# Side-chain changes in a nanobody against a bacterial SRPBCC family protein

Target sequence: MKVFSKIDINKSVNEIINLIKSPNNLEKFHPFCKTNTIDVWNEYNKIDYVNYYSGKSYKRQFTNINANGYTLDIYEDRKLATITWTVTSINNKSFIEITADLNMPYSLKIINLIIFHVYVKHVMKNYLNAVTKGLKMYMETKEIIHEDQFGKHIWYSAY

Starting nanobody sequence: QVQLVESGGGSVQAGGSLRLSCAASGVTSRINMMGWFRQAPGKQREFVAAIFPRTGNTYYADSVKGRFTITRDNAKNTMYLQMDSLKPEDTAVYYCNAPILRALDDPPDYWGQGTQVTVSS

Modelled complex:
Amino acid sequence: MKVFSKIDINKSVNEIINLIKSPNNLEKFHPFCKTNTIDVWNEYNKIDYVNYYSGKSYKRQFTNINANGYTLDIYEDRKLATITWTVTSINNKSFIEITADLNMPYSLKIINLIIFHVYVKHVMKNYLNAVTKGLKMYMETKEIIHEDQFGKHIWYSAY
Amino acid sequence: QVQLVESGGGSVQAGGSLRLSCAASGVTSRINMMGWFRQAPGKQREFVAAIFPRTGNTYYADSVKGRFTITRDNAKNTMYLQMDSLKPEDTAVYYCNAPILRALDDPPDYWGQGTQVTVSS
Repeated sequence: MKVFSKIDINKSVNEIINLIKSPNNLEKFHPFCKTNTIDVWNEYNKIDYVNYYSGKSYKRQFTNINANGYTLDIYEDRKLATITWTVTSINNKSFIEITADLNMPYSLKIINLIIFHVYVKHVMKNYLNAVTKGLKMYMETKEIIHEDQFGKHIWYSAY
Repeated sequence: QVQLVESGGGSVQAGGSLRLSCAASGVTSRINMMGWFRQAPGKQREFVAAIFPRTGNTYYADSVKGRFTITRDNAKNTMYLQMDSLKPEDTAVYYCNAPILRALDDPPDYWGQGTQVTVSS
């Protein structure tokens, strides 16, 4: 069950790639990330944490790193999602796309299907849109994105 | 903590009607969806109907569409299943369900103890 966000960024593909592959990068632009802490960061294995203002902490296991971006798995007690970050260029315009492939938690498939389409899809779309907007604004202005700069999120903001 | 209590089950002749109730209590403000499931002897639990309290959107299994109506009284935190044109095939234990998705990592799933519905020929 997939959700995505895509936005143009007035920077080169290489500049976008260099930023999103840097350690601790979420702290600069992710409006819901309080800290982005490193567990393992070497040529063969990359693991970090997104620590949200809500107090939630998700482990990010990088699984495929390539010239155009990366794929990672998100964990808490179980694998929650697979996330793909893809940078492209079309007619000298650069784009970032973030796709979330969600592992819905209920054993009954019909519950997962209904609750995804009516509720979760919209909540995750709002989340991804805030992240892509944060990346664009940080890269184009060099101003660090502050807590909830584009509004609160029901799962990841402090309340 | 959410508790679900079903009521309104019983016996009825084919073609008759029953109304089931599911009262929710406890921390109910985060309920995203409420639903009815049923289980006949020797069969798997099957979906009947669901309602989203916030939007009022409803969903039905094909086998009950047009005969069953799910509604909710948000003030009472009570869900209803109006069952009309009942058939012997509707005989089952009916369960109330509330999957509460607080986040992807926090998906509690609440069930009632069930209420028997018996439809005689």

The site combines a hydrophobic helical surface (target Ile110 to Val120), loops bearing Pro105, Tyr106 and Trp155, and a polar patch of Lys56, Tyr58, Glu76 and Arg78. The binder's CDR1, CDR2 and framework cover the helical surface, while CDR3 reaches the loops and polar patch. Numbering is sequential along each chain, not by an antibody scheme.

All structures and binding effects here come from computation, not measurement. Each trial alters the incumbent, the best design so far.

Trial 1. Binder Asn32 changes to Tyr and Pro107 to Leu. Asn32 rests on target Tyr119, and Pro107 on target Pro105 and Tyr106. With these changes, predicted affinity slips. Leu107 adds a backbone hydrogen bond to target Tyr106, but Tyr32 finds no stable partner and binder Leu101 loses target Pro105, Tyr106 and Trp155. The lost packing probably outweighs the gains.

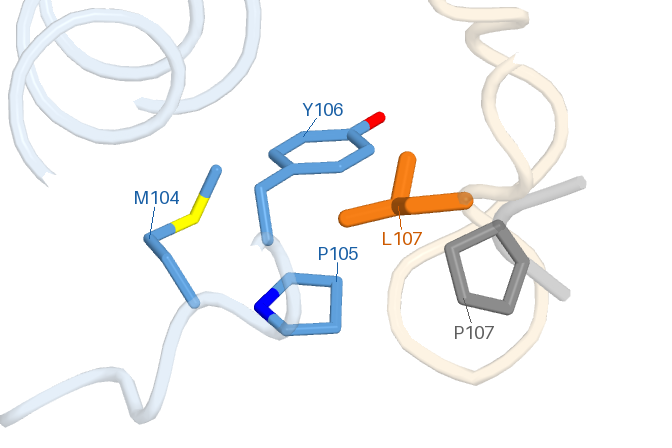
Binder Pro107 to Leu beside target Pro105 and Tyr106, with the old side chain gray, the new one orange and target residues blue. In every panel, a dashed line is a polar contact in that particular model; the text follows the consensus of the predictions, so the two can differ.

Trial 2. Binder Phe52 changes to Ile, Tyr59 to Arg and Leu104 to His. Both aromatics lie on target Ile114 and Val118, and Leu104 touches target Trp155. The changes make predicted binding far weaker. No reliable pose emerges, so any cause is conjecture, but replacing two rings, one with a charge, may suit this nonpolar surface poorly.

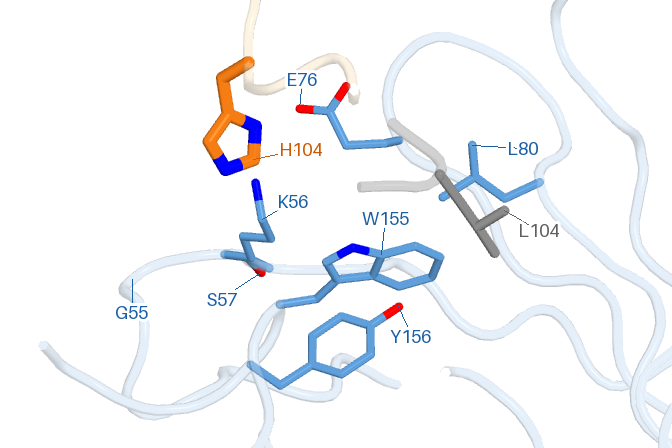
Binder Leu104 to His, laid onto the earlier pose, near target Lys56, Leu80 and Trp155.

Trial 3. Binder Asn32 changes to Ser, Asp105 to Lys and Pro108 to Leu. Asn32 touches target Tyr119 and Pro108 grazes target Tyr106, while Asp105 forms a salt bridge with target Lys56 and a hydrogen bond with Tyr58. Under this variant, the modelled interaction is strongly disfavoured. Lys105 pairs with target Glu76, apparently a poor exchange for both original bonds, and binder Leu101 also loses packing.

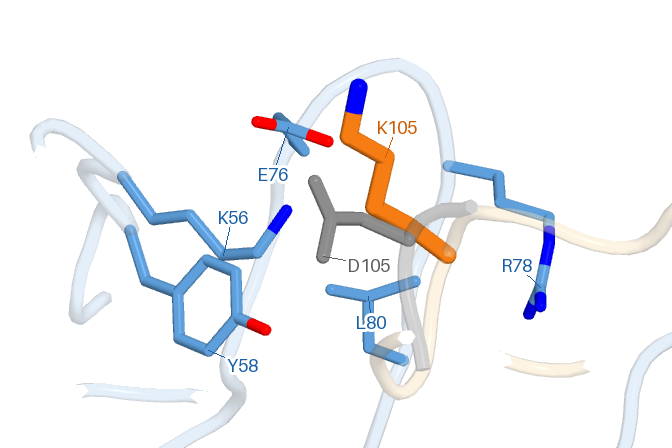
Binder Asp105 to Lys among target Lys56, Tyr58 and Glu76.

Trial 4. Binder Pro107 changes to Tyr and Asp109 to Glu. Both original residues touch target Tyr106, and Pro107 also meets target Pro105. The computed verdict is improved binding, and this variant becomes the incumbent. Tyr107 keeps those contacts, reaches target Arg78, and hydrogen-bonds to target Asp77 and, through backbone, Tyr106. Glu109 stays on target Tyr106. A ring with a polar tip plausibly suits this mixed surface, though neither change is tested alone.

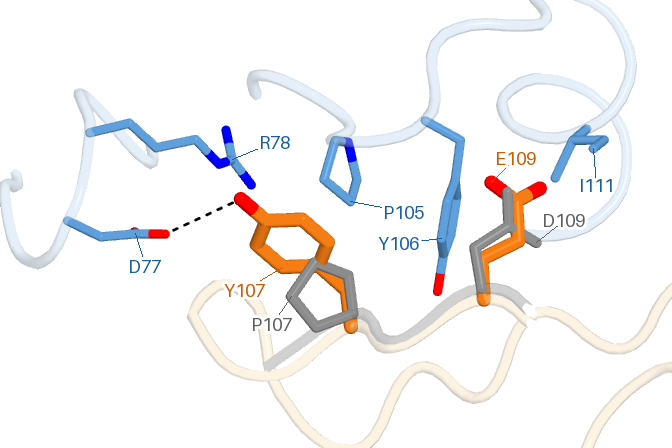
Binder Pro107 to Tyr and Asp109 to Glu near target Asp77, Arg78, Pro105 and Tyr106.

Trial 5. Binder Pro99 changes to Asp, Asp105 to Asn and Tyr107 to Trp. Pro99 lies on target Tyr106 and Ile111, Asp105 pairs with target Lys56, and Tyr107 bonds to target Asp77. The incumbent is predicted to remain much the better binder. Asp99 hydrogen-bonds to target Tyr106, but neutral Asn105 forfeits the salt bridge, and Trp107 leaves target Asp77 for Ile115 and Val120. The lost polar anchors may explain the decline.

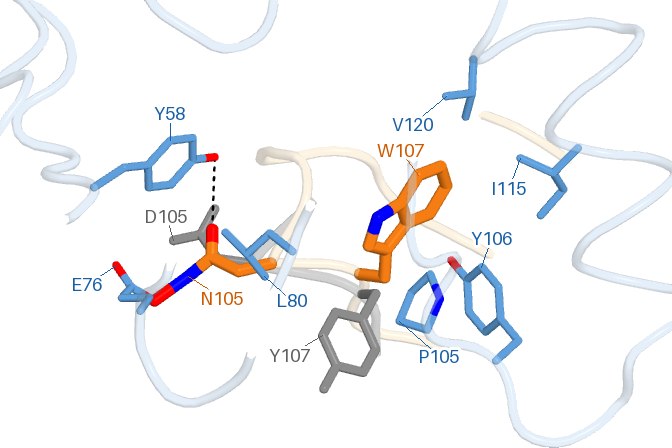
Binder Asp105 to Asn and Tyr107 to Trp near target Tyr58, Glu76, Tyr106 and Val120.

Trial 6. Binder Asn32 changes to Leu and Pro99 to Glu. Asn32 touches target Tyr119, and Pro99 target Tyr106 and Ile111. The computed effect is a probable improvement, and both changes are carried forward. Each new residue keeps its predecessor's partners and adds target Ile115. Leucine and the methylene stem of glutamate may cover the helix better, although binder Leu101 loses some loop contacts.

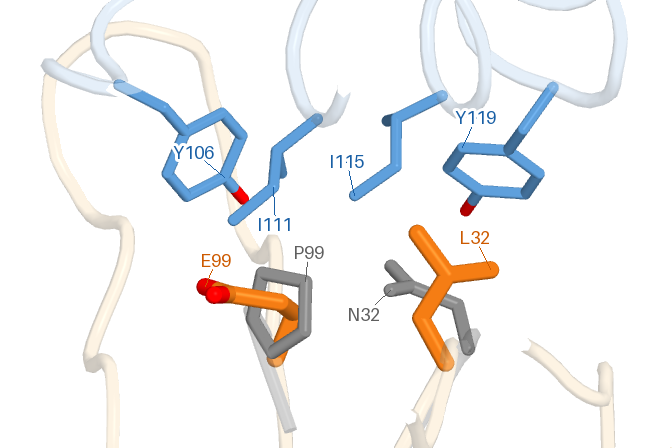
Binder Pro99 to Glu and Asn32 to Leu near target Tyr106, Ile111, Ile115 and Tyr119.

Trial 7. Binder Phe52 changes to Lys and Ala103 to Lys. Phe52 covers target Ile114, Ile115 and Val118, while Ala103 sits against target Lys56 and Trp155. Where these changes are made, predicted affinity falls sharply. The complex cannot be placed reliably. One lysine would presumably face hydrophobic residues and the other a like charge.

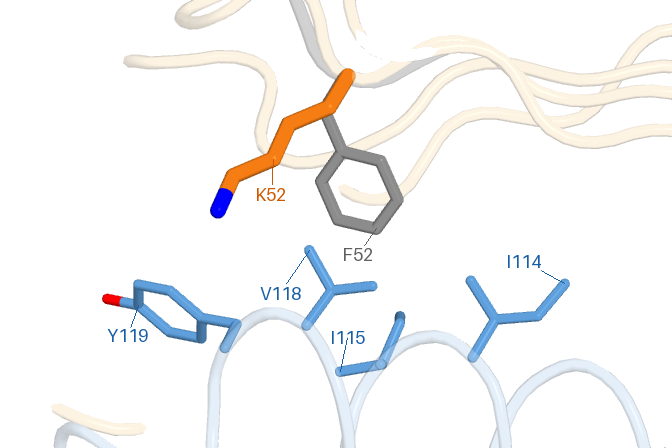
Binder Phe52 to Lys, laid onto the earlier pose, near target Ile114, Ile115 and Val118.

Trial 8. Binder Ile100 changes to Thr and Glu109 to Val. Both original residues only brush target Tyr106, and Glu109 also skims target Ile111. The pair makes modelled binding much weaker. Thr100 gains a backbone hydrogen bond to target Tyr106 and Val109 packs against that residue, so the contacts do not explain the loss.

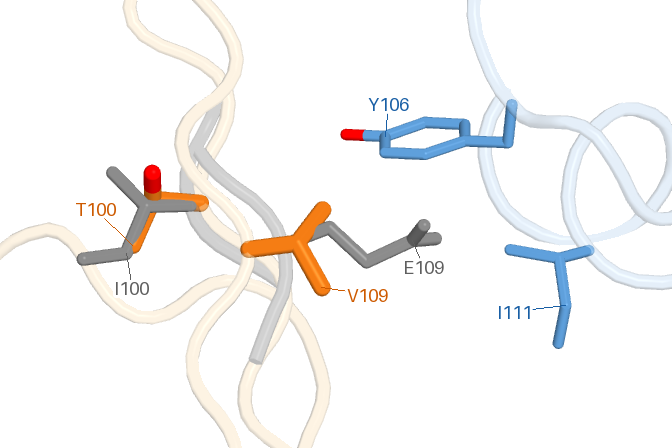
Binder Glu109 to Val and Ile100 to Thr near target Tyr106 and Ile111.

Trial 9. Binder Leu101 changes to Met and Ala103 to Gly. Leu101 contacts target Tyr119 and Trp155, and Ala103 target Lys56 and Trp155. Interaction under this variant is predicted to be heavily disfavoured. There is no dependable pose to interpret. Both replacements are more flexible and might, in this sequence, leave CDR3 unsettled.

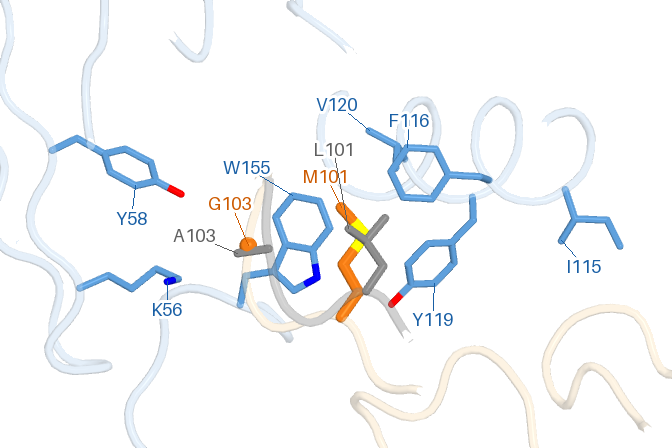
Binder Leu101 to Met and Ala103 to Gly near target Lys56, Tyr119 and Trp155.

Trial 10. Binder Leu32 changes to Ile and Leu104 to Arg. Leu32 lies on target Ile115 and Tyr119. Leu104 touches target Leu102 and Trp155, and its backbone bonds to target Arg78. The computed verdict is greatly worsened binding. The pose is uncertain, but arginine may fit badly in a nonpolar spot near target Lys56 and Arg78, and branched isoleucine may pack differently.

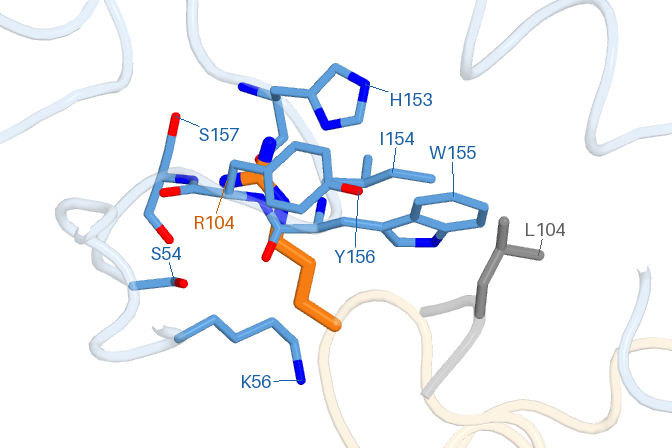
Binder Leu104 to Arg, laid onto the earlier pose, near target Lys56 and Trp155.

Trial 11. Binder Leu32 returns to Asn and Tyr107 to Pro. In the incumbent, Leu32 touches target Ile115 and Tyr119, and Tyr107 touches target Pro105 and Tyr106, its Asp77 bond no longer evident. The incumbent is expected to bind far better. Asn32 hydrogen-bonds to target Tyr119 but loses Ile115, and binder Asp105 loses its bond to target Tyr58. At least one of Leu32 and Tyr107 therefore appears important.

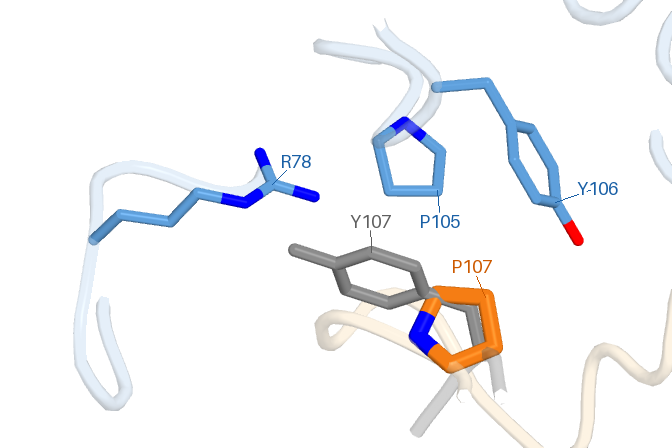
Binder Tyr107 to Pro near target Arg78, Pro105 and Tyr106.

Trial 12. Binder Leu101 changes to Gln, Arg102 to Gly and Glu109 to Lys. Leu101 rests on target Tyr119 and Trp155, Arg102 bonds through its backbone to target Trp155, and Glu109 grazes target Tyr106. The modelled effect is a probable severe impairment. Gly102 adds a backbone bond to target Tyr119, but Gln101 loses target Trp155 and binder Glu99 leaves target Ile111 and Ile115. Reduced hydrophobic packing is a plausible cause.

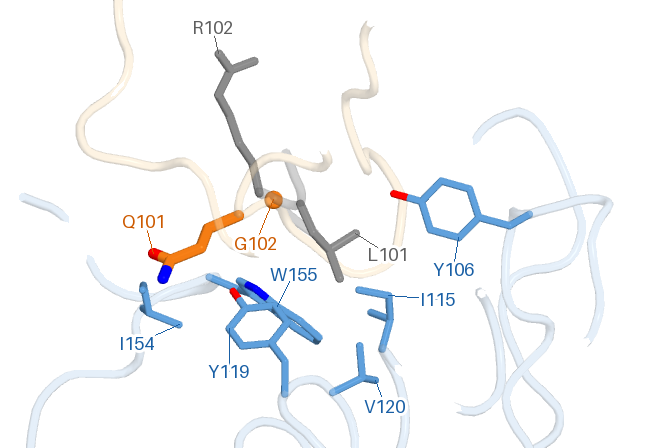
Binder Leu101 to Gln and Arg102 to Gly near target Tyr119 and Trp155.

Trial 13. Binder Tyr59 changes to Leu, Arg102 to Lys and Tyr107 to Arg. These residues contact target Val118, Trp155, and Pro105 with Tyr106, respectively. With the three changes, predicted affinity drops steeply. Leu59 shifts to target Ile114, and Lys102 keeps the backbone bond. Arg107 approaches target Arg78, which loses its bond to binder Leu104, suggesting that charge repulsion contributes.

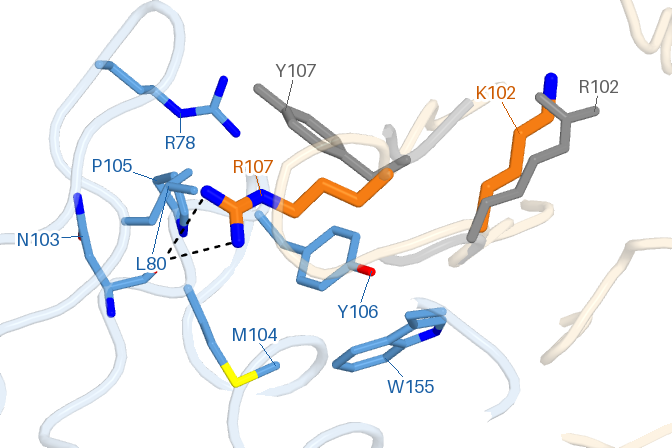
Binder Tyr107 to Arg and Arg102 to Lys near target Arg78, Tyr106 and Trp155.

Trial 14. Binder Ile100 changes to Asp, Leu101 to Met and Ala103 to Gly. Ile100 skims target Tyr106, Leu101 touches target Tyr119 and Trp155, and Ala103 target Lys56 and Trp155. These changes make predicted binding stronger, and all three enter the incumbent. Met101 additionally reaches target Pro105, Tyr106 and Val120, Gly103 makes little contact, and the backbone of binder Arg102 switches to target Lys56. Only Asp100 separates this variant from trial 9, so it is decisive in this combination. Having no stable target contact, it may act through loop shape or overall charge.

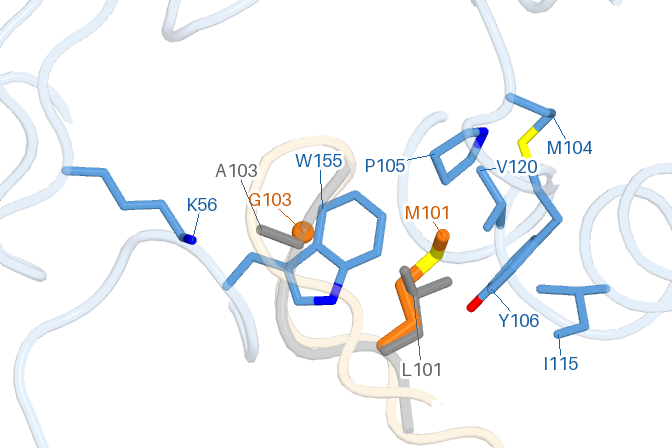
Binder Leu101 to Met and Ala103 to Gly near target Lys56, Pro105, Tyr106, Val120 and Trp155.

Trial 15. Binder Leu32 changes to Tyr and Arg102 to Gly. Leu32 lies on target Ile115 and Tyr119, and Arg102 makes a backbone bond to target Lys56. The computed interaction is strongly disfavoured. No trustworthy pose results. As in trial 1, tyrosine may fit poorly at position 32, and a second consecutive glycine could loosen CDR3.

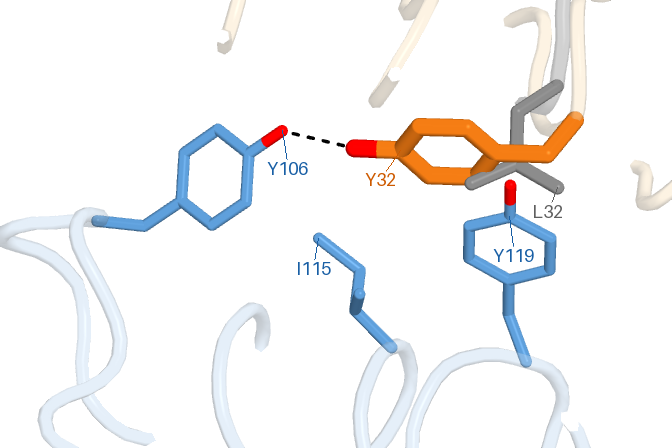
Binder Leu32 to Tyr near target Tyr106, Ile115 and Tyr119.

Trial 16. Binder Phe52 changes to Val and Tyr59 to Phe. Both original rings cover target Ile114 and Val118. The predicted verdict is much worsened binding. The pose shifts, with Val52 on target Ile115 and Phe59 on target Ile111 and Ile115, while binder Phe37 and Phe47 lose helix-side contacts. Hydrophobicity alone seems insufficient, and the original pair's shape may hold the binder in register.

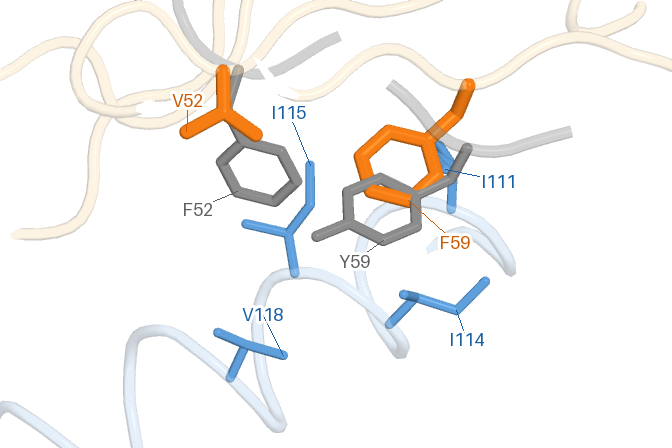
Binder Tyr59 to Phe and Phe52 to Val near target Ile111, Ile114, Ile115 and Val118.

Trial 17. Binder Leu32 changes to Ala, Met101 to Lys and Glu109 to Gly. Leu32 touches target Ile115 and Tyr119, Met101 the target's Pro105, Tyr106, Tyr119, Val120 and Trp155, and Glu109 target Tyr106. The incumbent is predicted to be by far the better binder. Ala32 loses target Ile115, and Gly109 has no lasting contact. Lys101 gains backbone bonds but leaves target Pro105 and Tyr106, and its charge probably suits this hydrophobic pocket poorly.

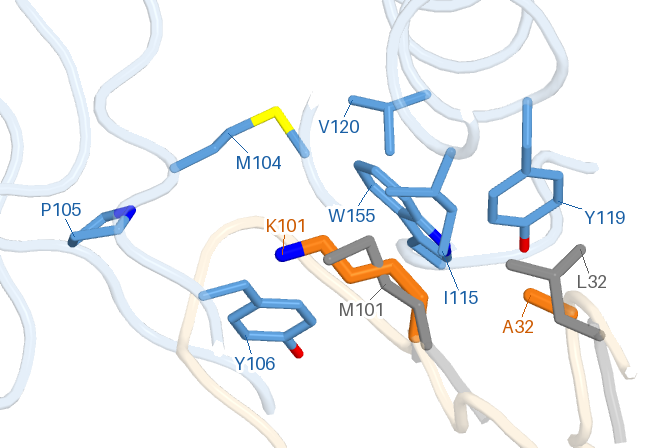
Binder Met101 to Lys and Leu32 to Ala near target Pro105, Tyr106, Ile115 and Tyr119.

The best design comes from trial 14 and carries Leu32, Glu99, Asp100, Met101, Gly103, Tyr107 and Glu109. It is predicted to bind far better than the starting nanobody, with a confidently modelled interface.

Final sequence: QVQLVESGGGSVQAGGSLRLSCAASGVTSRILMMGWFRQAPGKQREFVAAIFPRTGNTYYADSVKGRFTITRDNAKNTMYLQMDSLKPEDTAVYYCNAEDMRGLDDYPEYWGQGTQVTVSS

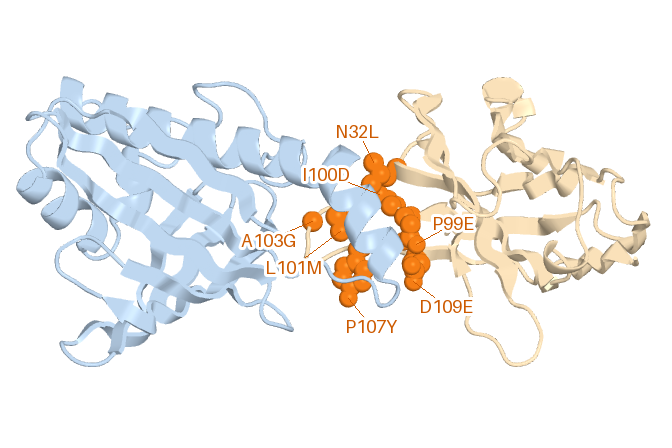
The final complex, with the target pale blue, the binder pale orange and side chains that differ from the start as orange spheres.

On the target's helical surface, the predictions favour broad hydrophobic cover: binder Phe52 and Tyr59 over target Ile114 and Val118, Leu32 and Met33 on target Ile115, and framework Phe37 and Phe47 around target Leu108 to Ile114. In CDR3 they favour Met101 between target Tyr106, Tyr119 and Trp155, accompanied by Asp100 and Gly103. They also favour nonpolar Leu104 by target Leu80, acidic Asp105 bonded to target Lys56 and Tyr58, and Tyr107 with Glu99 and Glu109 around target Tyr106.

The predictions argue against introducing lysine or arginine at this interface, shrinking Phe52, placing tyrosine at binder position 32 or removing the charge of Asp105. Because every trial combines changes, these preferences are mostly inferences, and a pair that fares poorly in one sequence can fare well beside a different neighbour.